Side-chain swaps in a minibinder against a PadR regulator

The target is a PadR family transcriptional regulator from Prauserella, or possibly one domain of it.

Target sequence: MEISQLLKGVLDLAVLAVLSEEDGYGYDVLRRLRQAGLDEVGDASVYGTLRRLYKAGLLASYVVASEEGPHRKYYSVNEQGRARLAESAKTWQTFATTMNSLLGDAR

Its site spans helical residues (Tyr27, Leu30, Arg34, Asp43, Ala44, Tyr47, Gly48, Arg51, Arg52, Tyr54, Lys55), strand residues (Arg72, Lys73, Tyr75) and loop residues (Tyr25, Pro70), a surface rich in tyrosines and positive charges. The starting binder has 85 residues and three helices.

Starting binder sequence: SELDEEEIERIIRELAREEAEDAEEMMDGLQETMRKEPNDEAARRERRRLYRELKRLLRKLRRARNIREMRRALEELADYIDRNF

Modelled complex:
Amino acid sequence: MEISQLLKGVLDLAVLAVLSEEDGYGYDVLRRLRQAGLDEVGDASVYGTLRRLYKAGLLASYVVASEEGPHRKYYSVNEQGRARLAESAKTWQTFATTMNSLLGDAR
Amino acid sequence: SELDEEEIERIIRELAREEAEDAEEMMDGLQETMRKEPNDEAARRERRRLYRELKRLLRKLRRARNIREMRRALEELADYIDRNF
Repeated sequence: MEISQLLKGVLDLAVLAVLSEEDGYGYDVLRRLRQAGLDEVGDASVYGTLRRLYKAGLLASYVVASEEGPHRKYYSVNEQGRARLAESAKTWQTFATTMNSLLGDAR
Repeated sequence: SELDEEEIERIIRELAREEAEDAEEMMDGLQETMRKEPNDEAARRERRRLYRELKRLLRKLRRARNIREMRRALEELADYIDRNF
């Protein structure tokens, strides 16, 4: 199974986690996801995820002047987004524990 | 009770404005990635395809002459985004 297929189920969580550390714009989020080891993530998927999270009311946005252009739209995780991240992180932990047990992780 | 036709039109126009803003942001993102990561010809070709189609659909939405055309263009743009992003 490719890492990209696993990522389809958790990209929302990964983007929320990245933005919870520091606000960012689209390409910045993509770059940070890759630096964290998710280097097969596509830019279109990240841009779509930001749109979905924003439309779901989990992100706020603001515009900042950019050295590379007139302005950039930055995203921040709002109160609802932080609650979703906390809840999703708990769900992930339960899922990961279950999968490690099923896969016979002998530690 | 029934929704006012003027209220329905107002909702459609607001959704169109929001979807247009989303499309522009996605187009800006694709251009940024193309500028920063020119190396993979197949990936660059796919980004250009996405960019051009978003641009075409956005223009169609912005040129709508009436609410019927606007609703149709909005649905087409939204569907494209949902299927490709």

All structures and changes in binding here come from prediction, not measurement. Every swap is in the binder, and each mutant is built on and compared with the template, the best design so far.

Mutant 1 is Glu32Arg + Asp82Glu. Glu32, in helix 1, lies against target Tyr27 and forms a salt bridge with Arg72, while Asp82, in helix 3, pairs with target Arg51. The mutant ranks far worse, with no reliable bound pose. Placing a positive charge beside Arg72 is a plausible cause, although the two swaps cannot be separated.

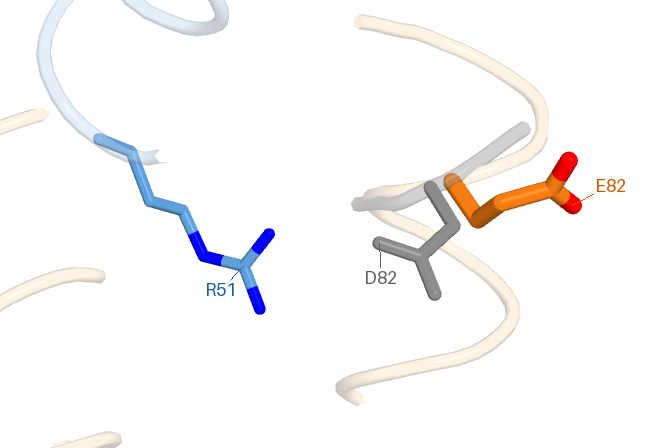
Asp82Glu near target Arg51, overlaid on the template's pose, with the old side chain gray, the new one orange and target residues blue. In every panel, a dashed line is a polar contact in that particular model; the description keeps to bonds found in a majority of the models.

Mutant 2, Glu32Gln + Phe85Leu, changes the same partner of target Tyr27 and Arg72, along with the binder's last residue, which rests on target Ala44. Predicted binding is greatly reduced, and the placement is uncertain. Glutamine cannot form a salt bridge and leucine lacks the aromatic ring, so either loss could matter.

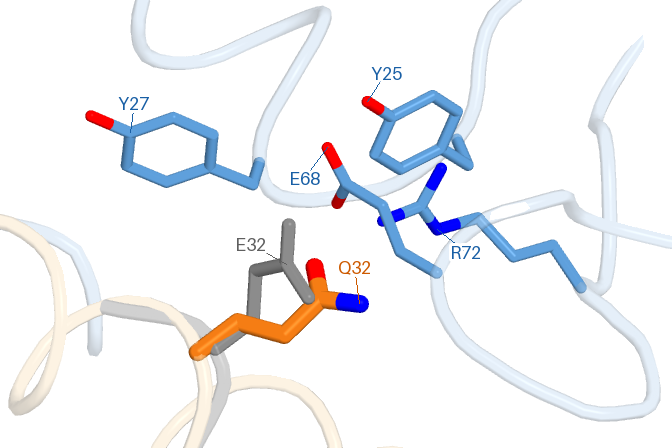
Glu32Gln overlaid on the template's pose, with target Tyr25, Tyr27, Glu68 and Arg72.

Mutant 3, Met26Gly, removes a helix 1 side chain that fits against target Tyr47 and Arg51. The calculation strongly disfavors it and finds no dependable pose. Methionine probably supplies important nonpolar contact with the tyrosine ring and the arginine's stem, and glycine may also loosen the helix.

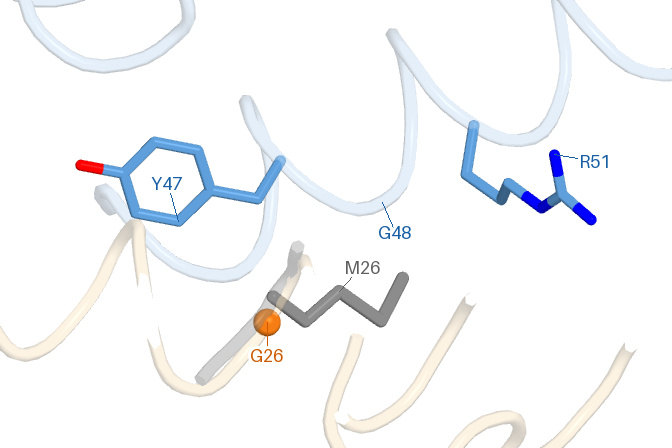
Met26Gly with target Tyr47, Gly48 and Arg51.

Mutant 4 is Glu37Val. From the loop after helix 1, Glu37 touches and hydrogen-bonds to target Tyr27 and forms a salt bridge with Arg34. This mutant ranks far worse and cannot be placed confidently. The likely reason is that valine can make neither polar interaction.

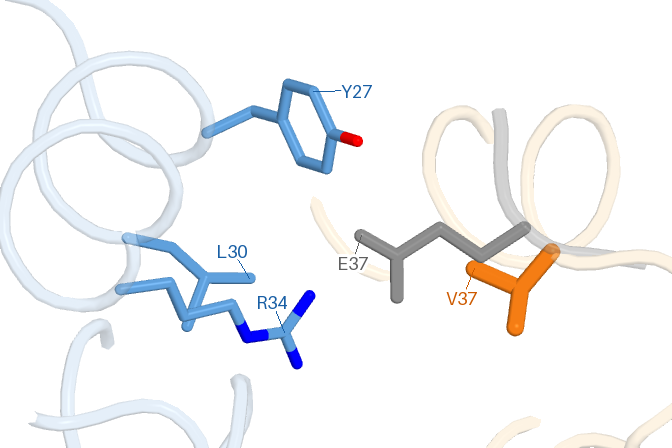
Glu37Val overlaid on the template's pose, with target Tyr27, Leu30 and Arg34.

Mutant 5 carries Phe85Leu alone, at the contact with target Ala44. Predicted binding is sharply reduced. Leucine still touches Ala44, so the contacts offer little explanation, though a broad ring may cover this patch better. This swap could by itself account for mutant 2, leaving the effect of Glu32Gln unresolved.

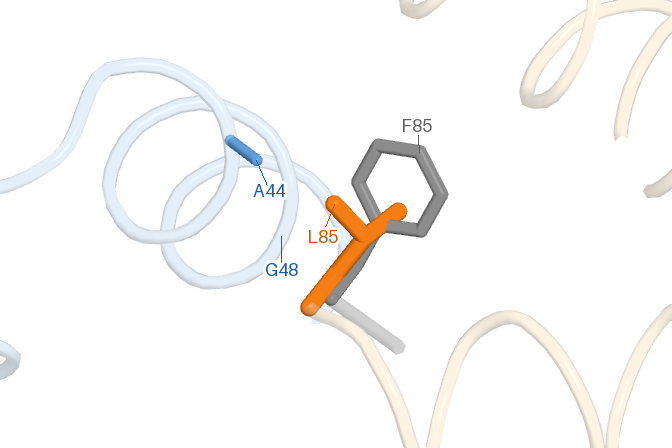
Phe85Leu with target Ala44 and Gly48.

Mutant 6, Glu37Asp, shortens the acid that links target Tyr27 and Arg34 by one carbon. It is heavily disfavored by the calculation, and no trustworthy pose emerges. Since the charge is preserved, the glutamate's reach seems to matter too.

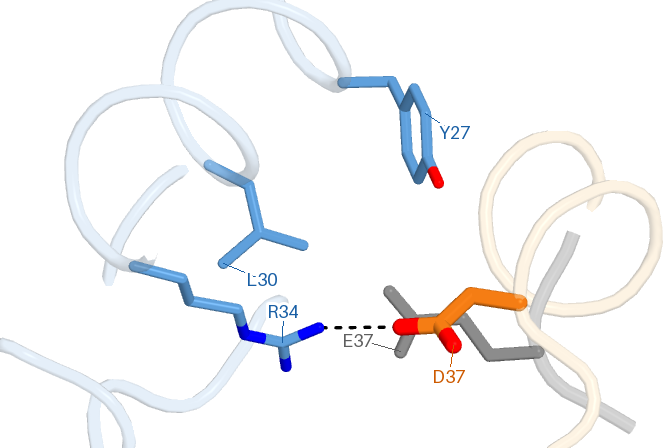
Glu37Asp with target Tyr27, Leu30 and Arg34.

Mutant 7 is Lys36Met + Arg47Pro. Lys36, in helix 1, touches target Tyr27 and pairs with Glu68 near the like-charged Arg72. Binder Arg47, in helix 2, forms a salt bridge with target Asp43 close to Arg34. The mutant ranks worse. Met36 keeps only the Tyr27 contact, Pro47 just grazes Asp43, and binder Glu37 loses its bridge to Arg34. The lost ion pairs, and perhaps proline's distortion of the helix, appear to outweigh any relief from repulsion.

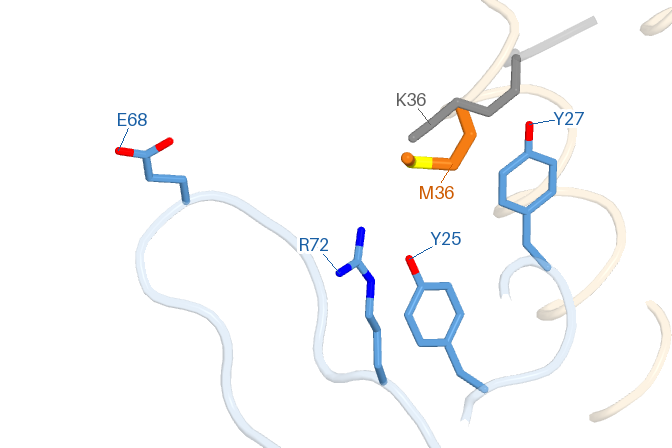
Lys36Met with target Tyr25, Tyr27, Glu68 and Arg72.

Mutant 8 is Glu25Ala + Ile81Met. Glu25, in helix 1, rests against target Lys73 without forming a salt bridge, and Ile81, in helix 3, meets target Arg51. Predicted binding is improved, and this mutant becomes the template. Both new residues keep those contacts, while binder Asp22 trades a bridge with target Lys55 for one with Lys73. Alanine may leave Lys73 room to reach Asp22, or flexible methionine may fit Arg51 better, but neither swap can be credited alone.

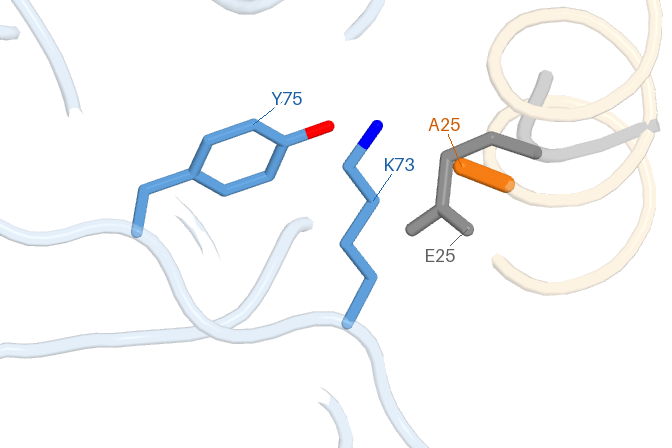
Glu25Ala with target Lys73 and Tyr75.

Mutant 9, Glu37Ile, puts a branched hydrocarbon in place of the acid bonded to target Tyr27 and Arg34. The calculation disfavors it. Isoleucine nestles against target Tyr27, Leu30 and Arg34, but both polar interactions disappear, as does the contact between binder Thr33 and Tyr27. Nonpolar packing apparently cannot replace a well-placed carboxylate here.

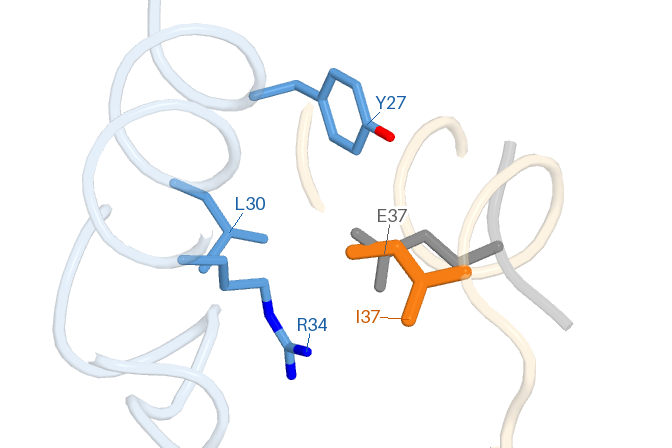
Glu37Ile with target Tyr27, Leu30 and Arg34.

Mutant 10, Ala78Phe, enlarges a helix 3 residue that only brushes target Arg51. It ranks far worse. The ring now lies against Arg51, and binder Asp22 regains its bridge to target Lys55, so the contacts do not explain the result. Crowding around Arg51 or within the binder is one possibility.

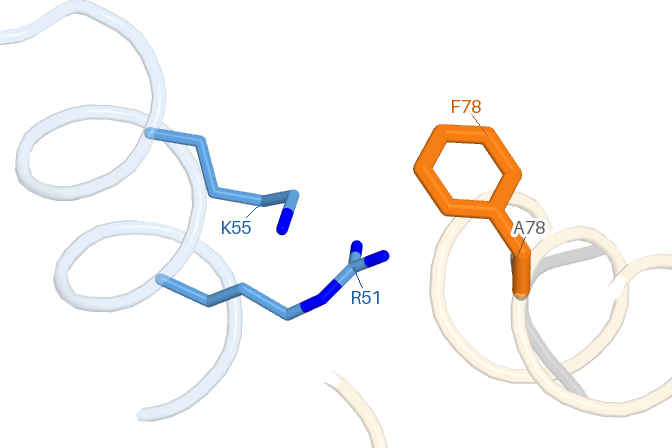
Ala78Phe with target Arg51 and Lys55.

Mutant 11 is Gly29Val + Leu30Met. Both helix 1 residues meet target Tyr47, Gly29 through a backbone hydrogen bond and binder Leu30 through its side chain. Predicted binding is much reduced, and the pose is unreliable. Valine may block the backbone's close approach to the tyrosine, though methionine could also contribute.

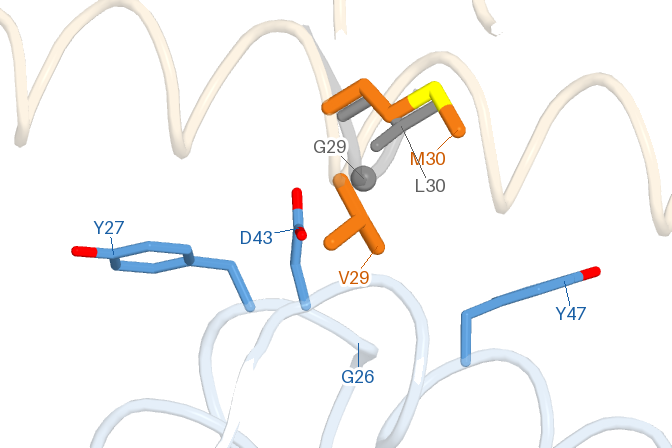
Gly29Val + Leu30Met with target Gly26, Tyr27, Asp43 and Tyr47.

Mutant 12, Glu19Asp, shortens a helix 1 acid paired with target Arg51 and Lys55. Predicted binding is essentially unchanged, and the template stays. Aspartate keeps both salt bridges, presumably because these long, flexible partners can adjust to it.

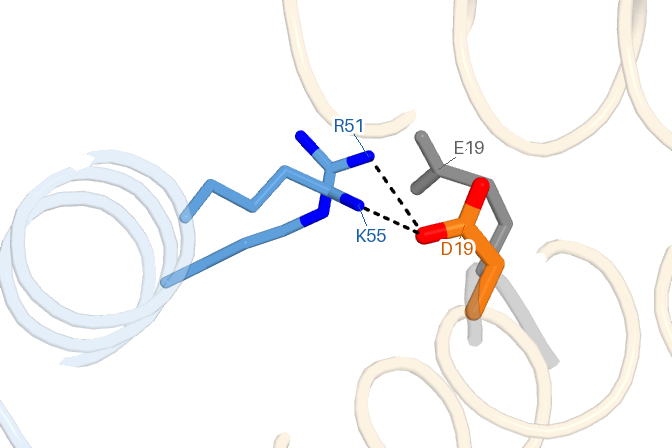
Glu19Asp with target Arg51 and Lys55.

Mutant 13, Ala25Arg, changes the small residue now sitting against target Lys73. The calculation strongly disfavors this swap and gives no credible pose. Arginine brings both bulk and positive charge next to the lysine, and either could push helix 1 away.

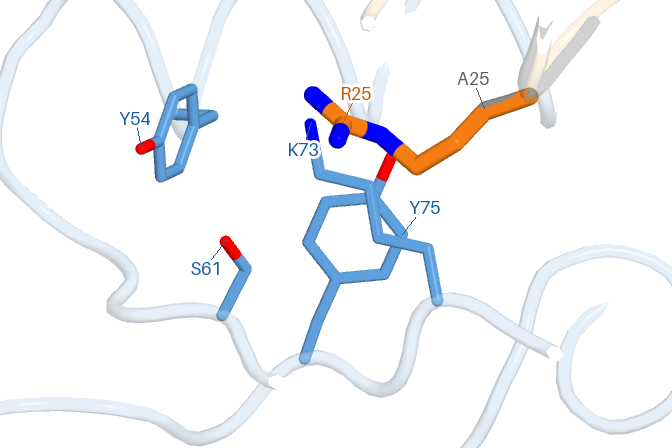
Ala25Arg overlaid on the template's pose, with target Tyr54, Ser61, Lys73 and Tyr75.

Mutant 14 applies Phe85Leu to the current template, where the ring still rests on target Ala44. Once again it ranks far worse, although leucine retains that contact. The same result in two backgrounds suggests that the ring's size or flat shape matters.

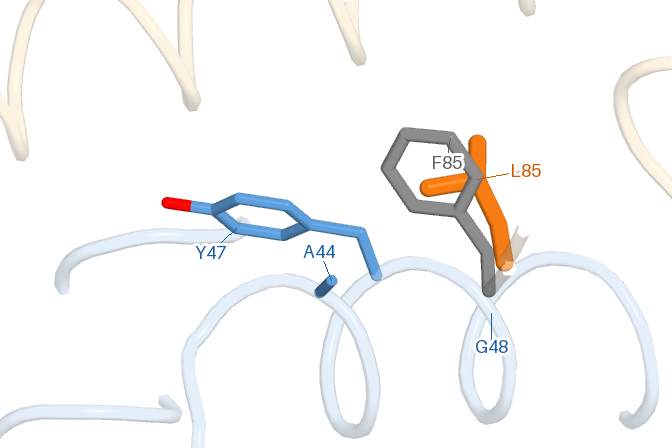
Phe85Leu with target Ala44, Tyr47 and Gly48.

Mutant 15, Arg47Lys, alters the binder residue that touches and pairs with target Asp43 near Arg34. Predicted binding is reduced. Lysine keeps the salt bridge and avoids the close approach to Arg34, but binder Thr33 slips off target Tyr27. Arginine's broader head group may hold this region in place better than charge alone can.

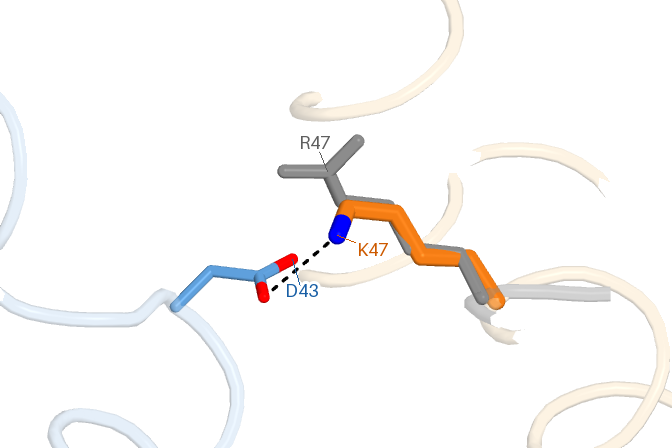
Arg47Lys with target Asp43.

Mutant 16 is Thr33Gly. In helix 1, Thr33 touches target Tyr27 and Asp43 and hydrogen-bonds to Asp43 and Tyr47. The swap is favored by the calculation and joins the template. Glycine gives up those bonds and scarcely reaches Tyr27, but its neighbors gain contacts: binder Asp28 pairs with target Arg72, binder Leu30 meets target Asp43, and binder Glu32 meets target Tyr25. Removing the side chain probably lets the helix settle closer.

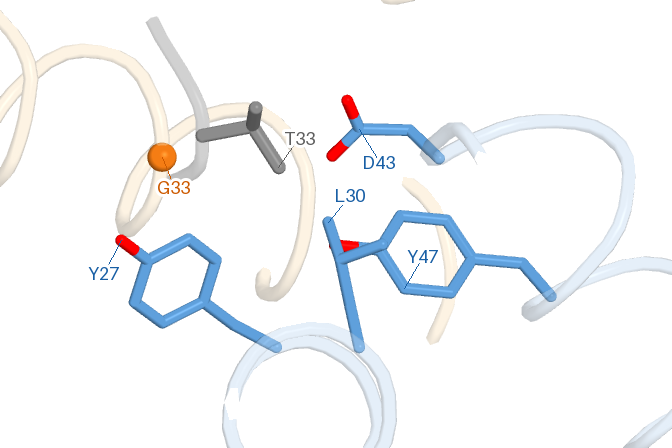
Thr33Gly with target Tyr27, Leu30, Asp43 and Tyr47.

Mutant 17 is Glu37Asp + Leu50Ile. Glu37 still links target Tyr27 and Arg34, while Leu50, in helix 2, skims target Ala44. The pair ranks far worse. Asp37 keeps the Arg34 bridge but loses Tyr27, and Ile50 makes no lasting target contact. Binder Asp22 also stops packing against target Arg51, and binder Glu32 leaves target Tyr25. As in mutant 6, aspartate's shorter reach is a likely cause, though Leu50Ile may contribute.

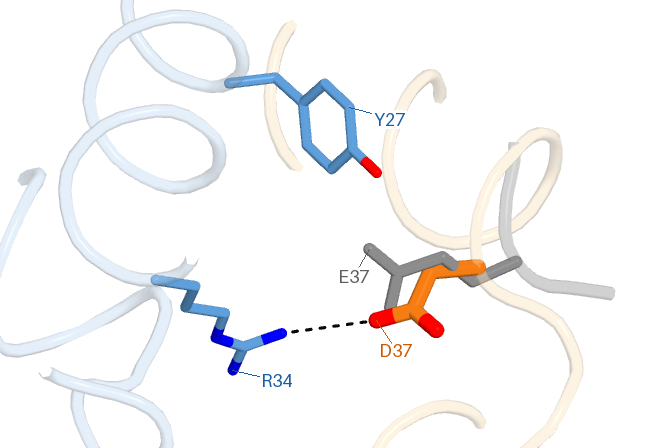
Glu37Asp with target Tyr27 and Arg34.

The best design overall is mutant 16, carrying Glu25Ala + Thr33Gly + Ile81Met. It ranks far better than the start and has a confidently predicted interface.

Final binder sequence: SELDEEEIERIIRELAREEAEDAEAMMDGLQEGMRKEPNDEAARRERRRLYRELKRLLRKLRRARNIREMRRALEELADYMDRNF

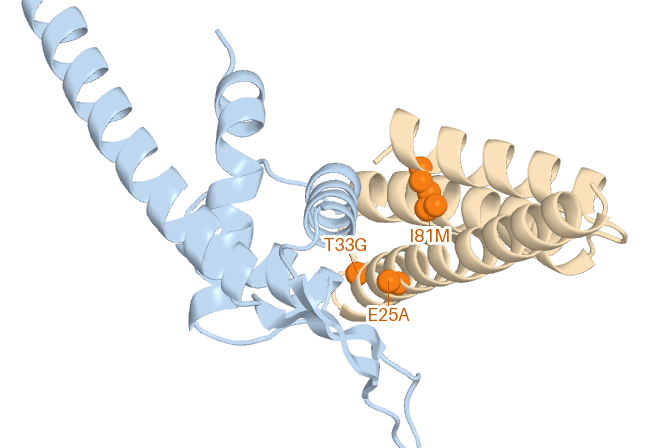
The final complex, with the target pale blue, the binder pale orange and the side chains that differ from the start as orange spheres.

For this target, the predictions favor a closely fitting helix 1 whose acids face the positive charges. Binder Glu19, Glu21 and Asp22 share target Arg51, Lys55 and Lys73, while Asp28 and Glu32 pair with target Arg72. Helix 3 adds Met81 and Asp82 against Arg51. Position 19 accepts either acid, but position 37 prefers glutamate, which reaches both target Tyr27 and Arg34. Opposite target Asp43, binder position 47 does best with arginine.

Around target Tyr47, the favored design keeps the nonpolar side chains of binder Met26, Leu30 and Phe85, the last also covering target Ala44. It has small residues at binder positions 25, 29, 33 and 78, although the evidence for Ala25 and Gly29 comes partly or wholly from paired swaps. The predictions argue against stripping Met26, replacing Phe85 with leucine, shortening or neutralizing Glu37, adding a large ring at 78, or placing arginine at 25 and probably at 32.